Interviewer: The target is bacterial elongation factor Ts: MATVTAALVKELRERTAAGMMECKKALVEAEGDIELAIENMRKSGAAKAAKKAGNIAAEGTIIIKEEAGVAVLLEVNCQTDFVAKDSGFLGFANEVAEVALAERLNDIVALQAKFEDARIALVTKIGENISIRRVQLVEGVALASYRHGEKIGVVIAGEGDAETLKHIAMHVAASKPEYVNPSDVPADVVEKEKAVQVEIAMNEGKPQEIAEKMVIGRMKKFTGEVSLTGQAFIMEPKKTVADILKEKGASVSNFVRLEVGEGIEKAAEMSFADEVAAVQKG

The starting design is an 88-residue minibinder: MKKLSKNELVIELVLLVRELARRRNPSFRDTDWGPPDFGFYEEVAREFQEKFGVSREEFEELFERFLEWLLESGLAPDPEFFEEFLKR

Structure prediction before any mutation:
Amino acid sequence: MATVTAALVKELRERTAAGMMECKKALVEAEGDIELAIENMRKSGAAKAAKKAGNIAAEGTIIIKEEAGVAVLLEVNCQTDFVAKDSGFLGFANEVAEVALAERLNDIVALQAKFEDARIALVTKIGENISIRRVQLVEGVALASYRHGEKIGVVIAGEGDAETLKHIAMHVAASKPEYVNPSDVPADVVEKEKAVQVEIAMNEGKPQEIAEKMVIGRMKKFTGEVSLTGQAFIMEPKKTVADILKEKGASVSNFVRLEVGEGIEKAAEMSFADEVAAVQKG
Amino acid sequence: MKKLSKNELVIELVLLVRELARRRNPSFRDTDWGPPDFGFYEEVAREFQEKFGVSREEFEELFERFLEWLLESGLAPDPEFFEEFLKR
């Protein structure tokens, strides 16, 4: 029957970074066995994190880390905007991004595994589900980044002066292009859209051979609209991004845009009419 | 603490308009840009001015740039309305 002493509680606190009352409780439950107390605290944290894992985590932050020729974009999620601004959460997200950059680690499963113990500790402390959602590396001769608050991050790779590339990154943040150039649109996407446009033209009374020729121009418009270089430039809307790049002697080879929570399904709020209907049925 | 340039403010405006549109319709997509109703326009104006500390006149100038961008991008489903708004 080992007595729990202040010295023992201090030692457990130094080894675990847990609060004094949690450490005392764990030592009392382990009857003064510090190694058993540590083991029990680890199991309890993992169980708490497992209970939180089912909660939708669509808030969070985008972190960008950069060194010469390489950048990392990272999304880390939590459940509320309050936690997204928490210093402990942001410290965790920054550490994950620093390691991802240092190790050139773009394998999300490997990155998550490396930080699982830290993630569990943070979930236990904060009380929200925390998720290391996605990581991407961007490599290039010239890199430019733009972060819109904490919710949107863009990195582009290309050539040209830094101000021009940053302005293009800002355009990407707002305009959300899917491809760099019209020629980058995948063949299956082009083929599907072309078939639709040919059918439309034939429904207007055109023979198939004529419809196919007319659609060539319509396809050029389509691929231009979904591609960065074909879009109207937000800062000079009468010019395309291609025009701006040519004028500045610049180019873009790649970009990545991440927005917090994009692609995560959230429960829809009921409309007023739906709320009234639900009450009447209930 | 940096003060945003007009170019940076137009980016912020596009992003705010999209955020507010998604708040009203979570299924909003960029193909759903339409002529602003007066209530939505006033909501955007109030939230933008509050967030960035710009005058109403400055907001209106930025909103005209946003509408021009919608028009030149082919995202304005009623281009005659947007063109007349820009000419006023």

How does it sit?

Designer: Its first helix lies against target His148, Met170, Ala174 and Ile234, while its third meets the target loop around Pro237. Here, every residue numbered above 88 is the target's. All structures and outcomes are computed, not measured.

Interviewer: In helix 1, Glu12 hydrogen-bonds to His148, Leu15 touches His148, Ile152 and Ala174, and Arg18 hydrogen-bonds to Ala174's backbone. Is Glu12Asp + Leu15Tyr + Arg18Leu an improvement or a regression?

Designer: A large predicted regression. No reliable placement emerges, so contacts cannot explain it.

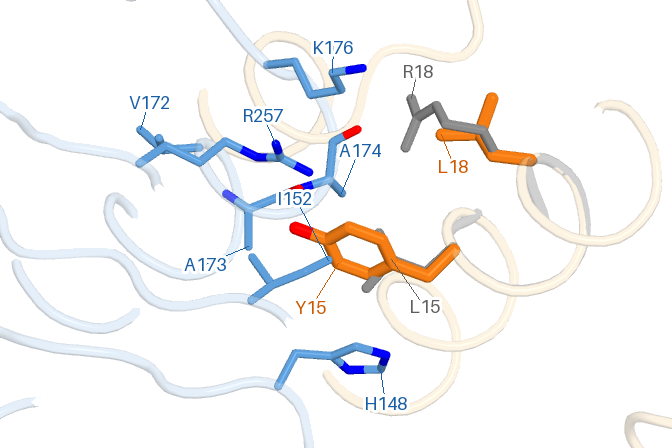
Arg18Leu and Leu15Tyr overlaid on the earlier pose near His148, Ala174 and Lys176, with old side chains gray, new ones orange and target residues blue. Each close-up shows one of several predicted models, with close polar atoms joined by dashes; a bond that most other predictions lack is treated as absent in the text.

Interviewer: Val14 rests on Ala174, and loop residue Asp30 grazes Ser175 and Lys176. Does Val14Leu + Asp30Val hold on as well?

Designer: No, far less well in the model. Leu14 adds Ile234, while Val30 has no lasting contact. Crowding by leucine or losing the acid near Lys176 might be responsible.

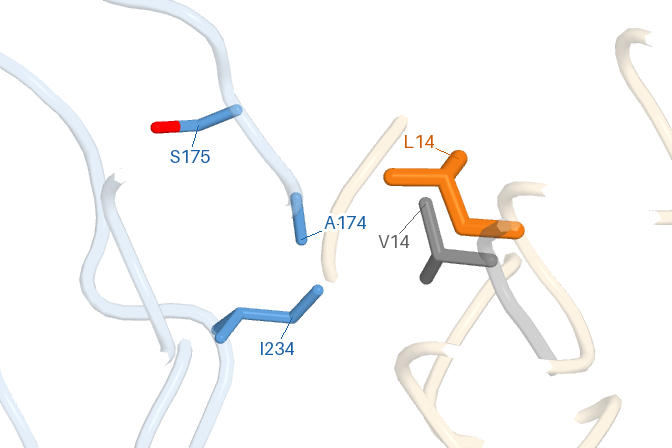
Val14Leu beside Ala174, Ser175 and Ile234.

Interviewer: Val10 leans on Ile234, while Val17 has no stable target partner. Would Val10Ala + Val17Ala leave binding unaffected?

Designer: No, predicted binding rises, and this becomes the reference, the design we build on. Ala10 only brushes Ile234, but Val14 now reaches it, Ile11 gains Met235, and Arg65 gains Pro237. Less bulk may let the helix settle.

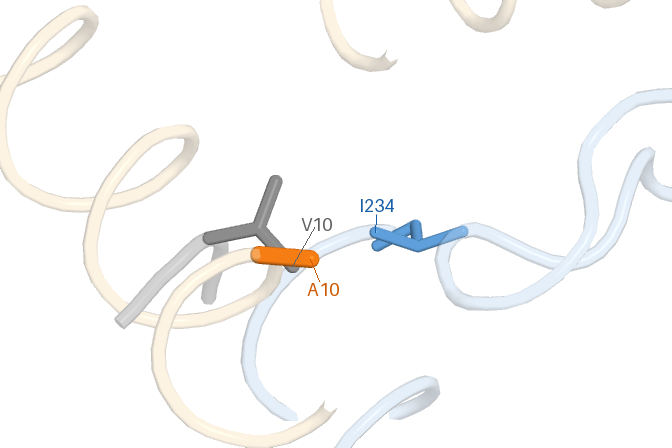
Val10Ala beside Ile234.

Interviewer: Glu8 lies against Met170, and Ser73 in helix 3 skims Glu225 and Ala232. What should Glu8Asp + Ser73Ala do to binding?

Designer: Weaken it greatly, by prediction. The contacts stay alike and don't explain why, though aspartate generally suits helices less than glutamate.

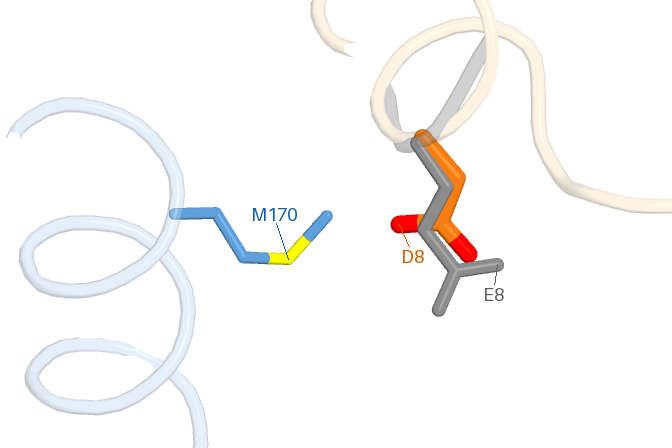
Glu8Asp beside Met170.

Interviewer: Ile11 touches Met170, Ala174, Ile234 and Met235; Leu15 touches His148 and Ala174. Does Ile11Phe + Leu15Gln hurt?

Designer: Yes, modelled binding suffers badly, with no dependable bound arrangement. Perhaps the ring is too large, or glutamine too polar, for this patch.

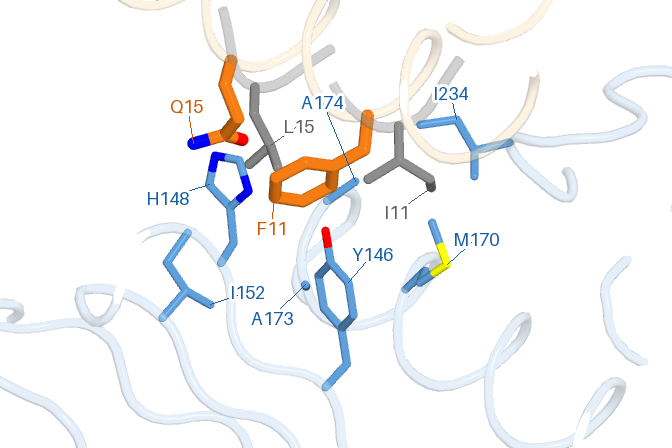
Ile11Phe and Leu15Gln near His148, Met170, Ala174 and Ile234.

Interviewer: Take that same Ile11, plus Glu72, which touches Pro237 and salt-bridges Lys238. What happens with Ile11Val + Glu72Lys?

Designer: Predicted binding increases, making this the reference. Val11 keeps Met170, Ile234 and Met235 but leaves Ala174. Lys72 only grazes the loop, and Glu68 also loses its bridge to Lys238. A better fit for the smaller valine may outweigh those losses, but neither edit is isolated.

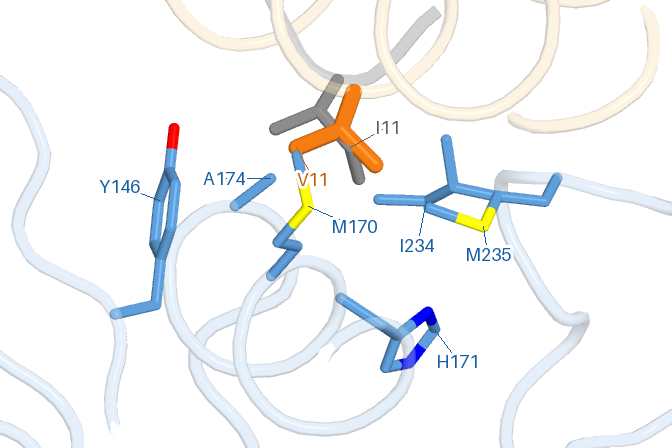
Ile11Val among Met170, Ala174, Ile234 and Met235.

Interviewer: Ala10 brushes Ile234; Arg65 hydrogen-bonds to Met235's backbone and touches Pro237. Is Ala10Ser + Arg65Met a step forward or back?

Designer: Neither; it is predicted on par, so the reference stays. Ser10 makes only glancing contact, and Met65 lies against Met235 and Pro237. Nonpolar contact may compensate for the lost hydrogen bond.

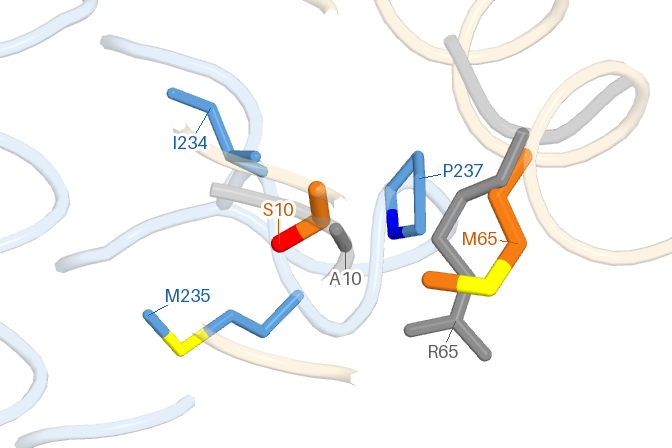
Arg65Met and Ala10Ser near Ile234, Met235 and Pro237.

Interviewer: Asn7 touches Met235, and Ala10 skims Ile234. Trp69 spans Ser175, Ala232, Ile234 and Pro237, hydrogen-bonding to Ala232's backbone. Does Asn7Lys + Ala10Leu + Trp69Ile keep its grip?

Designer: No, the computed grip is much weaker. Lys7 gains a salt bridge to Glu236 and Leu10 stays peripheral, but Ile69 retains only Ile234 and Pro237. Losing tryptophan's broad ring and hydrogen bond is a plausible cause.

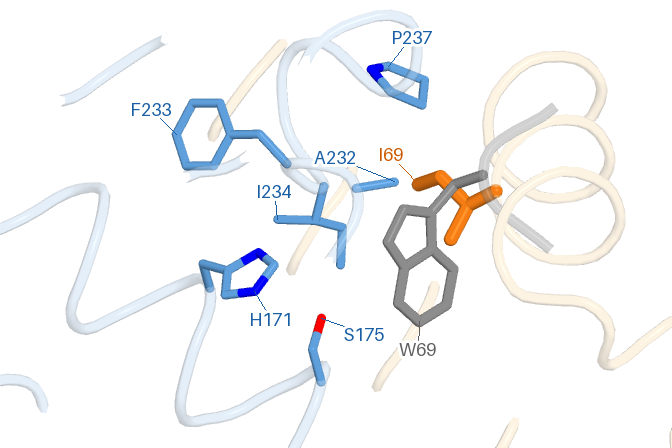
Trp69Ile near Ser175, Ala232, Ile234 and Pro237.

Interviewer: Arg65 holds Met235's backbone, and Glu68 lies against Pro237 and Lys238. Would binding be unchanged by Arg65Ser + Glu68Asp?

Designer: No, it is expected to drop. Both shorter side chains hardly reach Pro237, suggesting that helix 3 needs enough length here to cover the loop.

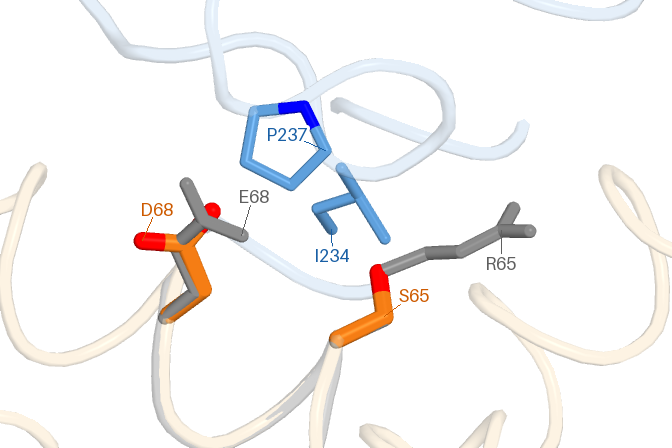
Arg65Ser and Glu68Asp near Ile234 and Pro237, with the old binder overlaid on the new pose.

Interviewer: Arg18 bonds to Ala174's backbone but sits near positive Lys176 and Arg257; Arg65 contacts Met235 and Pro237. What do you expect from Arg18Asp + Arg65Asp?

Designer: Weaker predicted binding. Asp18 salt-bridges Lys176 and Asp65 still touches Pro237, but both backbone hydrogen bonds vanish. Matching charges apparently cannot cover the losses.

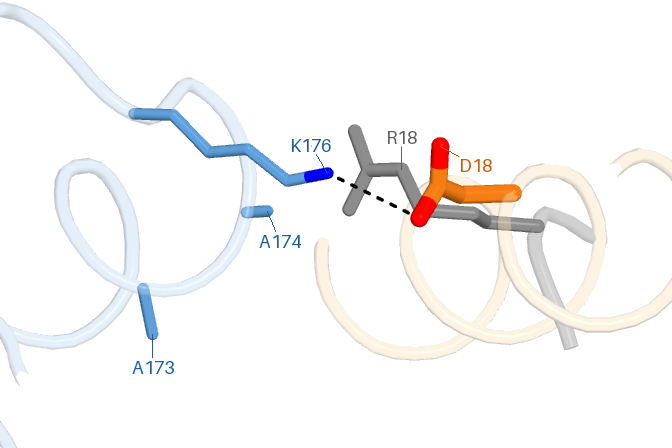
Arg18Asp beside Ala173, Ala174 and Lys176.

Interviewer: Glu8 rests on Met170, and Glu68 on Pro237 and Lys238. Does Glu8Ser + Glu68Arg do harm?

Designer: Yes, computed binding suffers. Arg68 keeps both partners, but Ser8 scarcely reaches Met170, and Val11 loses Ile234. Thinner packing or a positive charge beside Lys238 could account for it.

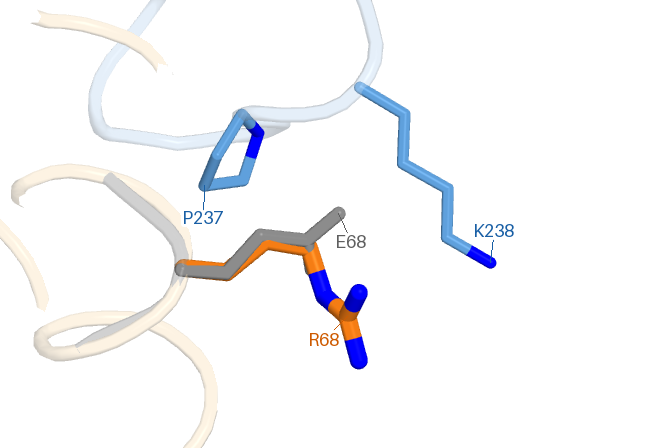
Glu68Arg beside Pro237 and Lys238.

Interviewer: Arg18 and Trp69 bond to the target's backbone, and Glu68 meets Pro237 and Lys238. What follows from Arg18Trp + Glu68Lys + Trp69Ile?

Designer: Predicted binding decreases sharply. Trp18 and Lys68 find no lasting partners, and Ile69 keeps only Ile234. Both helices probably lose anchors at once.

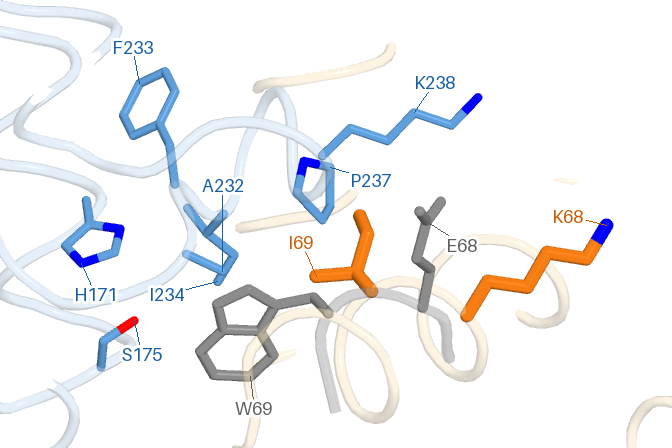
Trp69Ile and Glu68Lys near Ala232, Ile234, Pro237 and Lys238.

Interviewer: Asn7 touches Met235, Arg65 contacts Met235 and Pro237, and Ser73 skims Glu225 and Ala232. Is Asn7Gly + Arg65Ile + Ser73Met better or worse?

Designer: Better, by prediction, and it becomes the reference. Gly7 nearly leaves Met235, Ile65 rests on Pro237, and Met73 reaches Gln231. Asp30 also settles against Lys176, and Lys72 against Ala232. Broader packing may explain the gain, though no single edit can be credited.

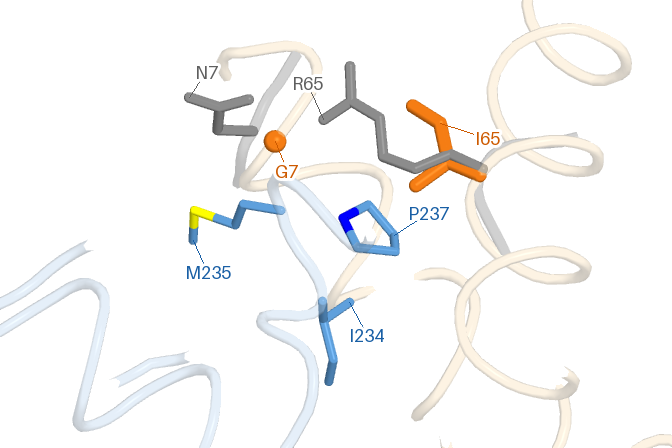
Arg65Ile and Asn7Gly near Ile234, Met235 and Pro237.

Interviewer: Gly7 grazes Met235; Val11 touches Met170, Ile234 and Met235; Leu15 touches His148 and Ala174. Does Gly7Met + Val11Leu + Leu15Asn hold as firmly?

Designer: No, far less firmly in the model. Met7 takes over Val11's partners, Leu11 shifts toward Tyr146 and His148, and Asn15 hydrogen-bonds to His148. Glu12 loses a hydrogen bond to Tyr146, and Val14 leaves Ala174. Added bulk may displace the helix despite the new contacts.

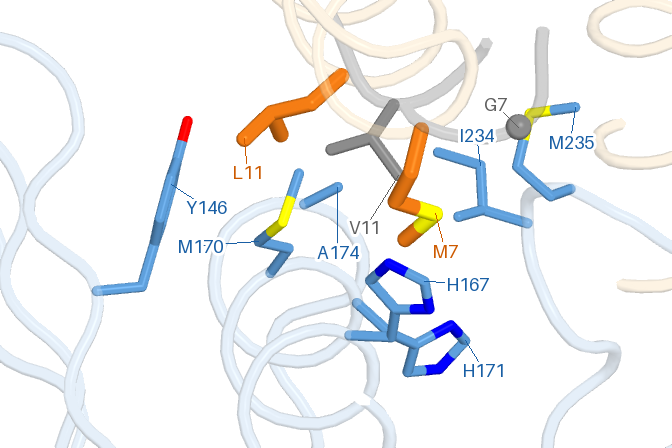
Val11Leu and Gly7Met near Tyr146, Met170, Ile234 and Met235.

Interviewer: Which design comes out best?

Designer: The one carrying Asn7Gly + Val10Ala + Ile11Val + Val17Ala + Arg65Ile + Glu72Lys + Ser73Met. It is predicted to bind far better than the start, with a confidently modelled interface: MKKLSKGELAVELVLLARELARRRNPSFRDTDWGPPDFGFYEEVAREFQEKFGVSREEFEELFEIFLEWLLKMGLAPDPEFFEEFLKR

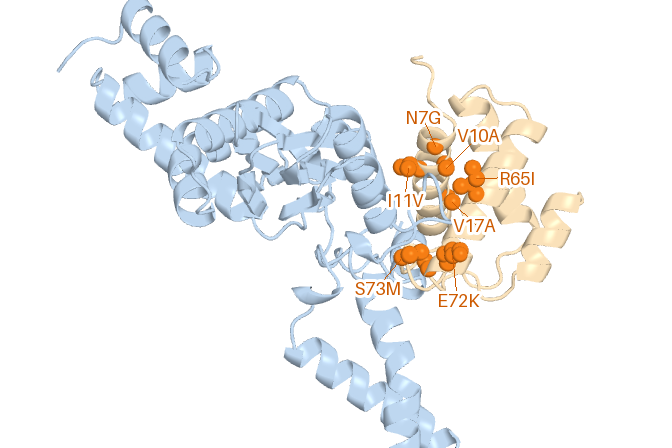
The final complex, with the target pale blue, the binder pale orange and changed side chains as orange spheres.

Interviewer: What does this target want from a binder?

Designer: The predictions favor a compact nonpolar face on helix 1: Val11, Val14 and Leu15 against His148, Met170, Ala174 and Ile234, with a small residue at 10. Around it, Glu8, Glu12 and Arg18 hydrogen-bond to His167, Tyr146 and Ala174's backbone, respectively, and Arg22 pairs with Glu259.

On helix 3, they favor Trp69 spanning the loop, a substantial side chain such as isoleucine at 65 against Pro237, Glu68 beside Lys238, and Met73 reaching Gln231.

They disfavor extra bulk at 11 or 14, polar replacements at 15, shortening Glu8, and replacing Arg18, Glu68 or Trp69. Because every variant combines edits, each single-position preference remains an inference.